# Reading a nanobody interface on a bacterial cytochrome c

The target is a bacterial cytochrome c, possibly a single domain of it: MKRVMFGVLLASCLPMLAWAEGEKAPEREVMKLAPEHETHVRYEMRGFLVSLQGINEALAKQDFEAVARYARQSGAQAPQAAPRGLGKALPPRFREMGSTTHAAFDQLAVDAATMGDTRVVLEQVSGIMKNCIQCHSAYRFGK

The starting binder is a nanobody (VHH) of 113 residues: QVQLQESGGGLVQAGGSLRLSCAASGNTDSIKNAGWYRQAPGKEREFVAAILSNGNTIYADSVKGRFTISRDNAKNTVYLQMNSLKPEDTAVYYCASIYWGYWGQGTQVTVSS

Modelled complex:
């Protein structure tokens, strides 16, 4: 009678315990930037997502001209100039990783336009996204 | 701290040549990804050329075939060789540590017809 109902209830609790223990994120270095600098960095990060979305969409169509065009939007030819003093205000490693990310978009644009190779583009996208992961694991904005 | 100083600007006739230099100072890889931008009066700053850390070069369509960017890592210096100059090339030219907003005070290039 009551003994069969006790066995079923114990099995339903195990997933809740495992879920609760694994949620703490590591501490990240806080970047305290002037509002104009923070606004620009956030604009660039949104621009990276636009470029990645456009690259993937164009790649699915094998449109390597469009792949290159979307990649250039996040490289040296980006329409928004960095504000003065931004490089000095950034942590040196953040600045280096950001510079590497922009350069990787420019290299992707060159390679897409000259080689037209889906596998090469996918490898370069993967490398760019590893940079995104590393920065977002290490830094956050704050006061 | 990073400092970029341009030189080599001036007045030149259309069809002529100029070579711009950008000397970088400071204890950083300030020219690892370096470039040139220009701004004509009343216009937005525009990209001209870049040289990446792997040595690959990028040119705006308007200068491709006429301009050559190069870098001397031992001298921490970036160059822009400008050939077949046109009146439309008239601008203040800025050297940049591209991507991070380090750039110089600029050097004037004026191309007369």
């Amino acid at each position: 009678m009551k003994r069969v109902m006790f066995g079923v209830l114990l099995a339903s609790c195990l997933p809740m315990l495992a879920w609760a223990e694994g949620e703490k994120a590591p501490e990240r270095e806080v970047m305290k930037l002037a509002p104009e600098h923070e606004t620009h960095v956030r604009y660039e990060m949104r621009g990276f997502l636009v470029s990645l979305q456009g690259i993937n969409e164009a790649l699915a169509k094998q449109d390597f001209e469009a792949v290159a065009r979307y990649a250039r939007q996040s490289g040296a030819q980006a329409p928004q100039a960095a504000p003065r003093g931004l490089g000095k205000a950034l942590p040196p490693r953040f600045r280096e990783m950001g510079s590497t990310t922009h350069a990787a978009f420019d290299q992707l644009a060159v390679d897409a336009a000259t080689m037209g190779d889906t596998r090469v583009v996918l490898e370069q996208v993967s490398g760019i996204m590893k940079n995104c992961i590393q920065c977002h694991s290490a830094y956050r904005f704050g006061k | 701290q990073v400092q970029l100083q341009e030189s080599g600007g001036g007045l030149v006739q259309a069809g002529g040549s100029l070579r711009l230099s950008c000397a970088a100072s400071g204890n950083t890889d300030s020219i690892k990804n370096a470039g040139w931008y220009r701004q004509a009066p009343g216009k937005e700053r525009e990209f001209v050329a870049a040289i990446l850390s792997n040595g690959n070069t990028i040119y705006a369509d308007s200068v491709k075939g006429r301009f050559t960017i190069s870098r001397d890592n031992a001298k921490n210096t970036v160059y822009l060789q400008m050939n077949s100059l046109k009146p439309e090339d008239t601008a203040v030219y800025y050297c940049a540590s591209i991507y991070w907003g380090y750039w110089g005070q600029g050097t004037q290039v004026t191309v007369s017809s």

Residues are numbered sequentially along each chain, not by an antibody scheme. Every structure and outcome here comes from computational prediction, and none is an experimental measurement.

The site is mostly helical. The binder's CDR3 lies against a target surface that includes Leu86, Leu90, Phe94 and His102, while CDR2 meets the target's Asp106 and Gln107. Framework residues reach the target between Ala76 and Arg84.

Each trial is compared with the reference, the best design so far, which is initially the starting nanobody.

## Trial 1: Tyr99→Asp

The binder's Tyr99, in CDR3, rests against the target's Gly75, Ala76, Ser99, His102 and Ala103 and hydrogen-bonds to Asp106. Replacing it with aspartate is predicted to be very harmful, and the reference stays.

The variant has no reliably modelled binding position. Plausibly, the replacement both removes the ring's contacts and brings a negative charge near the target's acidic Asp106.

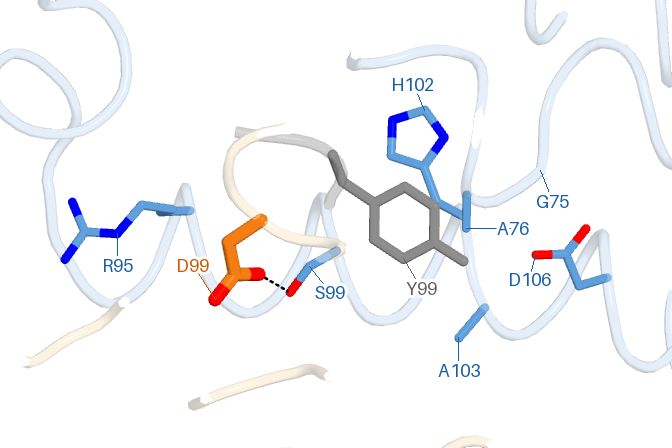
Tyr99→Asp near the target's Ala76, His102 and Asp106, with the old side chain gray, the new one orange and target residues blue. Throughout, dashed lines are the polar contacts of just the one model drawn; only those that persist from model to model count as bonds in the text.

## Trial 2: Ser30→Asp

Ser30, in the binder's CDR1, has no lasting contact with the target. With aspartate here, predicted affinity is higher, and the variant becomes the reference.

Asp30 forms a salt bridge with the target's Arg95, so an idle position probably gains from meeting an opposite charge. The binder's Trp100 also adds a hydrogen bond to the target's Ser99, although framework contacts with the target's Ala81 and Arg84 disappear.

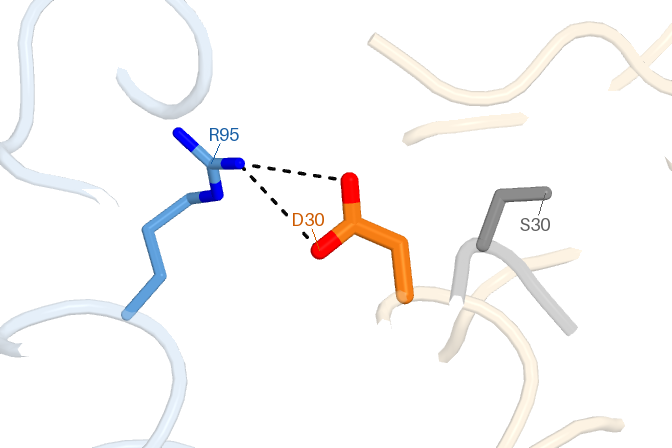
Ser30→Asp with the target's Arg95.

## Trial 3: Ile58→Val

In the reference, CDR2 residue Ile58 touches the target's Gln77 and Asp106. Shortening it to valine decreases predicted affinity, so isoleucine stays.

Val58 keeps Gln77 but loses Asp106. With one carbon fewer, it seems too short to span the two.

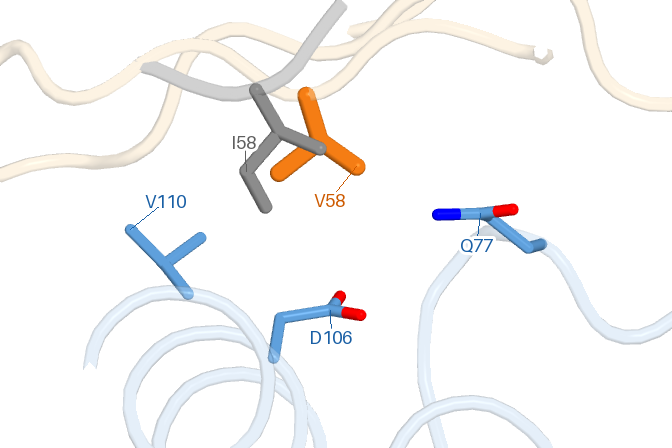
Ile58→Val with the target's Gln77, Asp106 and Val110.

## Trial 4: Ile58→Phe

The same isoleucine, between the target's Gln77 and Asp106, now becomes phenylalanine. This variant comes out behind in the prediction and is dropped.

The ring reaches the target's Asp106 and Val110 but leaves Gln77, and the binder's Tyr102 loses contact with the target's Arg95. Since a smaller and a larger hydrophobic residue both fall short, shape probably matters here.

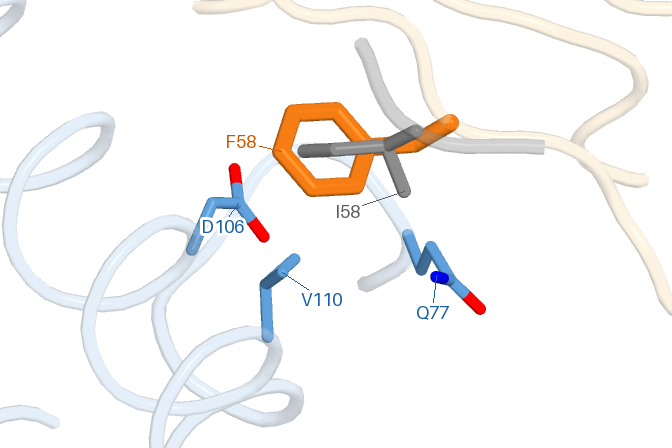
Ile58→Phe with the target's Gln77, Asp106 and Val110.

## Trial 5: Tyr99→Asp

Aspartate again replaces the binder's Tyr99, this time with Asp30 present. The tyrosine has the same partners as before, including the target's His102 and Asp106. Predicted affinity is far lower, and the reference is unchanged.

Once more, no dependable complex emerges. The added salt bridge in CDR1 apparently cannot compensate.

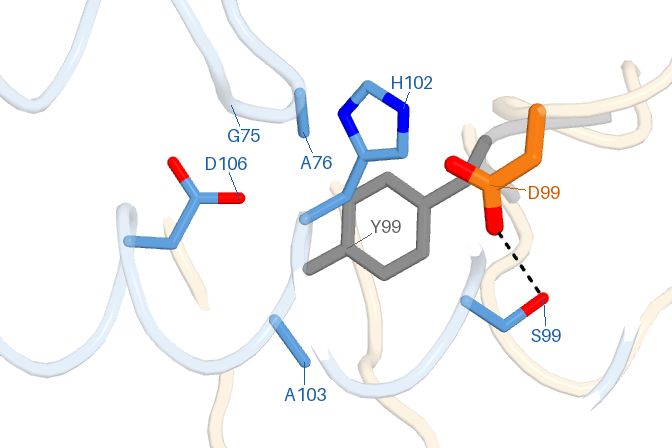
Tyr99→Asp with the target's Ala76, Ser99, His102 and Asp106.

## Trial 6: Tyr99→Thr

Threonine, small and uncharged, takes the place of the ring that lies across the target's Ala76, His102 and their neighbors. The replacement is predicted to be harmful, so Tyr99 remains.

The binder shifts, and Thr99 only grazes the target's Ala82, Leu86 and His102. Framework residues Tyr37 and Phe47 lose their hold on the target's Ala76, and Phe47 also leaves Gln77. In this version of the loop, tyrosine may help to seat the whole nanobody.

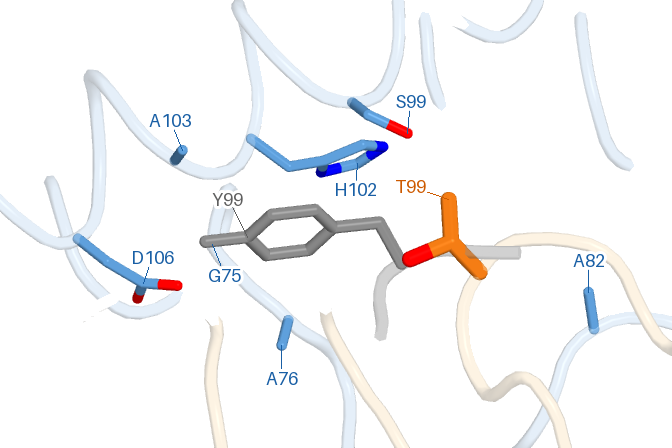
Tyr99→Thr with the target's Ala76, Ala82, His102 and Asp106.

## Trial 7: Asn33→Leu/Asn56→Tyr

The binder's Asn33, in CDR1, brushes the target's Ser99 and Ala103, while Asn56, in CDR2, hydrogen-bonds to Gln107. Replacing both sharply decreases predicted affinity, and neither change is kept.

The prediction cannot place this variant with confidence. Two small amides give way to more hydrophobic side chains, which may fit poorly beside polar partners, but the trial cannot assign the loss to either.

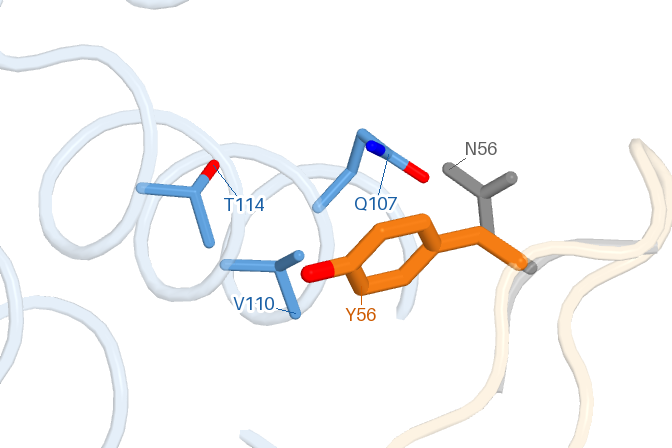
Asn56→Tyr near the target's Gln107, Val110 and Thr114, with the variant laid onto the earlier design's pose.

## Trial 8: Asn54→Tyr

Asn54 supplies another hydrogen bond from CDR2 to the target's Gln107. The tyrosine variant is inferior in the prediction and is set aside.

Tyr54 finds no stable partner, and the binder's Trp100 loses its hydrogen bonds to the target's Ser99 and Arg95 backbone. A short amide, able to donate and accept hydrogen bonds, probably matches Gln107 better than a long aromatic side chain.

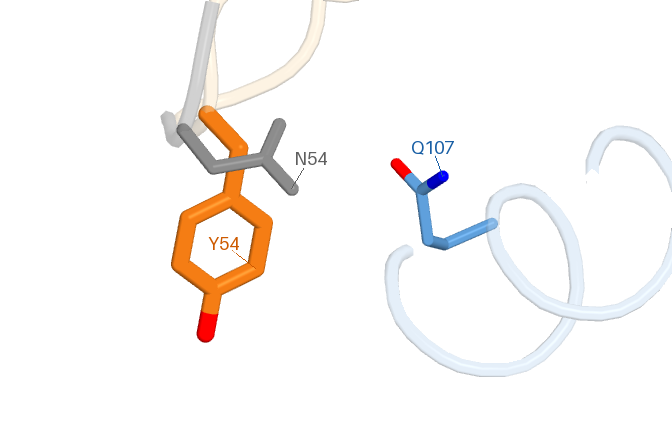
Asn54→Tyr with the target's Gln107.

## Trial 9: Asn56→Pro/Ile98→Phe

Here the binder's Asn56, bonded to the target's Gln107, changes together with CDR3 residue Ile98, which lightly touches the target's Ala76 and Ser99. Predicted affinity is lower, and the reference stands.

Pro56 has no hydrogen-bonding side chain and only skims Gln107, while Phe98 makes no consistent contact. The binder's Trp100 loses the target's Leu86, and its Tyr102 loses Arg95 and a bond to Gly87. Either the missing CDR2 bond or a disturbed CDR3 could be responsible.

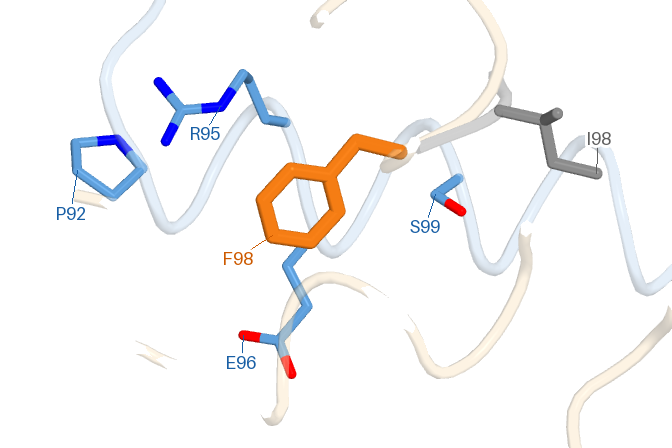
Ile98→Phe near the target's Pro92, Arg95, Glu96 and Ser99, with the old binder laid onto the new pose.

## Trial 10: Tyr102→Asp

Tyr102, in the binder's CDR3, hydrogen-bonds to the backbone of the target's Gly87 and Lys88 and leans on Gly87 and Arg95. Aspartate is predicted to be helpful and joins Asp30 in the new reference.

Asp102 forms a salt bridge with the target's Arg95. The binder's Gly101 and Trp103 gain backbone hydrogen bonds to the target's Gly85 and Arg84, respectively, while Trp100 trades its bond to Arg95 for contact with Gly87. A small acid likely suits this basic neighborhood and may let the loop settle closer.

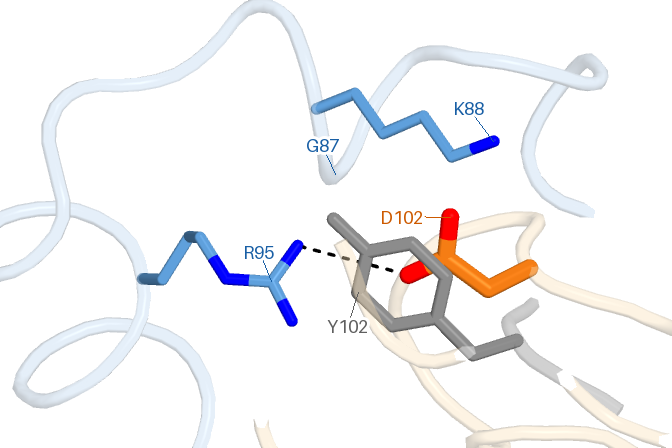
Tyr102→Asp with the target's Gly87, Lys88 and Arg95.

## Trial 11: Asp30→Gly/Asp102→Glu

Both of these binder aspartates form salt bridges with the target's Arg95. Replacing them together is predicted to be harmless but brings no clear gain, so the aspartates stay.

Gly30 has no persistent partner, and Glu102 only brushes the target's Gly87 and Lys88. Both bridges vanish, along with the backbone bonds gained in the previous trial. New contacts, from the binder's Tyr37 and Tyr99 to the target's Gln80 and from Ile58 to Gln77, may offset the losses. The bridges therefore do not appear indispensable.

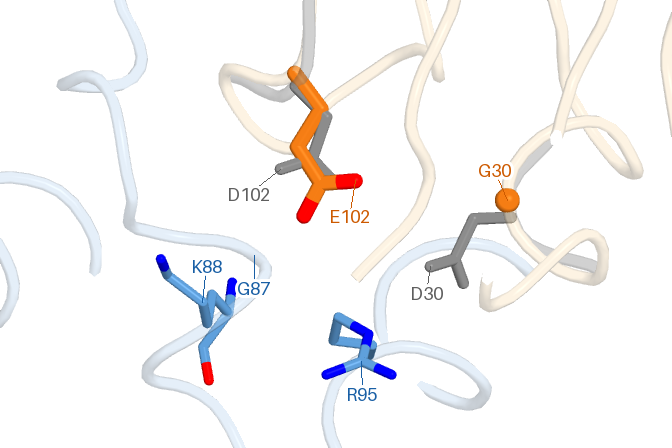
Asp30→Gly/Asp102→Glu with the target's Gly87, Lys88 and Arg95.

## Trial 12: Tyr99→Asp

Aspartate replaces the binder's Tyr99 in a reference that now carries Asp30 and Asp102. The ring still covers the target's His102 and its neighbors and bonds to Asp106. The variant comes out behind in the prediction and is discarded.

This time a complex does form in the model, with Asp99 hydrogen-bonded to the target's Ser99 and His102. However, the binder's Asp102 loses its salt bridge and Gly101 its backbone bond. The new polar contacts apparently do not repay these losses and that of the ring.

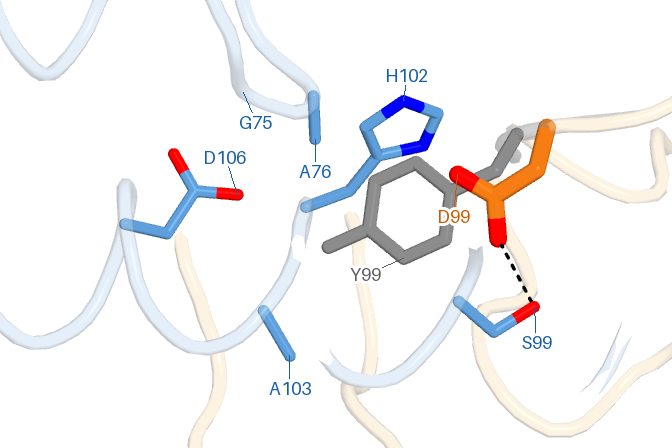
Tyr99→Asp with the target's Ser99, His102, Ala103 and Asp106.

## Trial 13: Asn33→Leu

The binder's Asn33, in light contact with the target's Ser99 and Ala103, now changes alone. Predicted affinity decreases, so asparagine is retained.

Leu33 presses against the target's Ser99, while the binder's Trp100 loses that same partner and Gly101 loses its bond to the target's Gly85. Leucine may gain its contact at the expense of CDR3.

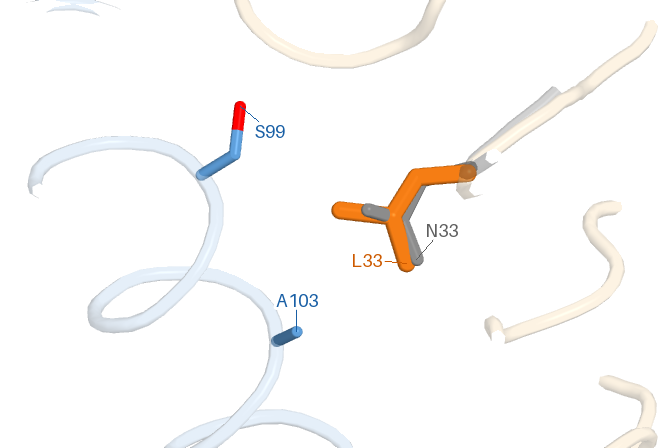
Asn33→Leu with the target's Ser99 and Ala103.

## Trial 14: Asn56→Thr

Threonine replaces the CDR2 residue Asn56, which hydrogen-bonds to the target's Gln107. Predicted affinity increases, and Thr56 is carried into the reference.

The hydrogen bond survives, and Thr56 also nestles against the target's Gln107 and Val110. The likely advantage is that threonine offers both a hydroxyl for bonding and a methyl group for nonpolar contact.

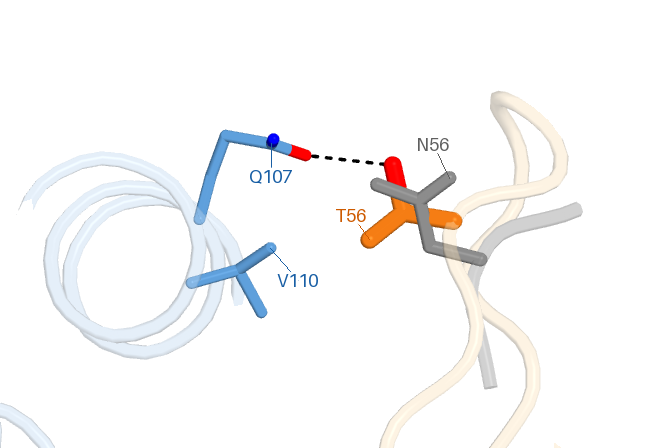
Asn56→Thr with the target's Gln107 and Val110.

## Trial 15: Ser97→Gly/Tyr99→Ser

In the binder's CDR3, Ser97 has no regular target contact. Tyr99 keeps its broad footprint, with hydrogen bonds to the target's Asp106 and Ala103 backbone. The double replacement comes out ahead in the prediction and becomes the reference.

Gly97 makes no steady contact either, while the binder's Ser99 bonds to the backbone of the target's Arg95 and touches the target's Ser99. The binder's Asn33 now hydrogen-bonds to that target serine, as Trp100 ceases to, and rests on Ala103. Framework Tyr37 gains the target's Gln80.

Glycine's flexibility may let the loop rearrange around a small, neutral residue, an aid that the aspartate and threonine variants lacked. Neither replacement is tested alone, so the credit belongs to the pair.

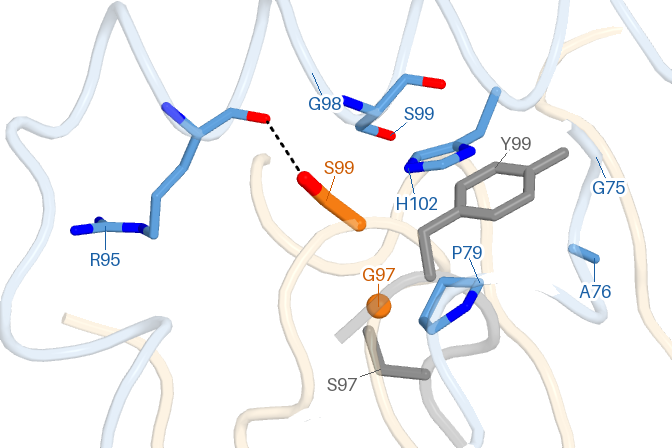
Ser97→Gly/Tyr99→Ser with the target's Ala76, Arg95, Ser99 and His102.

## Trial 16: Thr56→His

The binder's Thr56, hydrogen-bonded to the target's Gln107, becomes histidine. This replacement is predicted to be harmful, and threonine stays.

His56 keeps only a faint contact with Gln107. Although histidine can form hydrogen bonds, its larger ring probably lacks the geometry for this one.

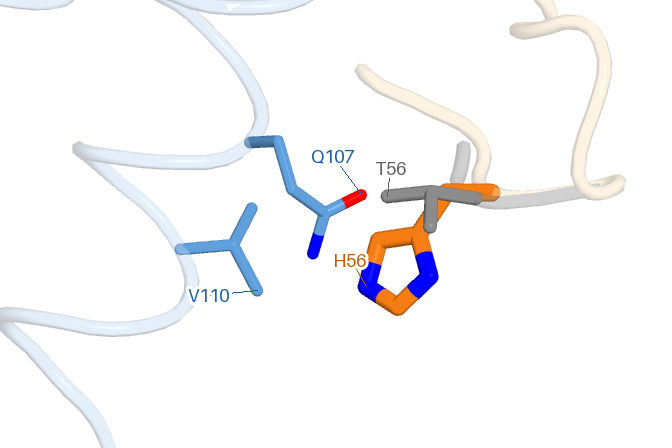
Thr56→His with the target's Gln107 and Val110.

## The resulting design

The best design overall comes from trial 15 and carries Ser30→Asp/Asn56→Thr/Ser97→Gly/Tyr99→Ser/Tyr102→Asp. Its interface is modelled with confidence, and its predicted affinity is far higher than that of the starting nanobody.

Its sequence is: QVQLQESGGGLVQAGGSLRLSCAASGNTDDIKNAGWYRQAPGKEREFVAAILSNGTTIYADSVKGRFTISRDNAKNTVYLQMNSLKPEDTAVYYCAGISWGDWGQGTQVTVSS

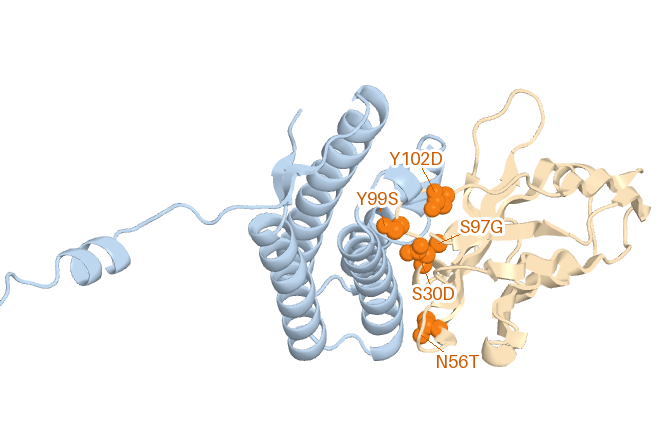
The whole final complex, with the target pale blue, the binder pale orange and side chains that differ from the start as orange spheres.

## What this target wants from a binder

The predictions favor a large hydrophobic anchor in CDR3. The binder's Trp100, never itself replaced, ends up against the target's Glu44, Met45, Leu86, Leu90, Phe94, Arg95 and Gly98. Beside it, Ile98 touches the target's Ala76, His102 and Ala103, while framework residues Tyr37, Phe47 and Trp103 cover the stretch from Ala76 to Arg84.

Near the target's basic residues, aspartate is favored at binder positions 30 and 102, though no particular salt bridge seems essential. In the final model, Asp30 pairs with the target's Arg95, while Asp102 sits against Gly87 and Lys88.

Compact polar side chains are preferred for the binder's Asn54 and Thr56, facing the target's Gln107, and for Asn33, facing the target's Ser99. Binder position 58 does best with isoleucine, and position 99 with serine accompanied by Gly97, or otherwise with tyrosine.

The predictions argue against aspartate or threonine as a lone replacement at binder position 99, leucine at 33, valine or phenylalanine at 58, and rings at 54 or 56 that give up the hydrogen bonds to the target's Gln107.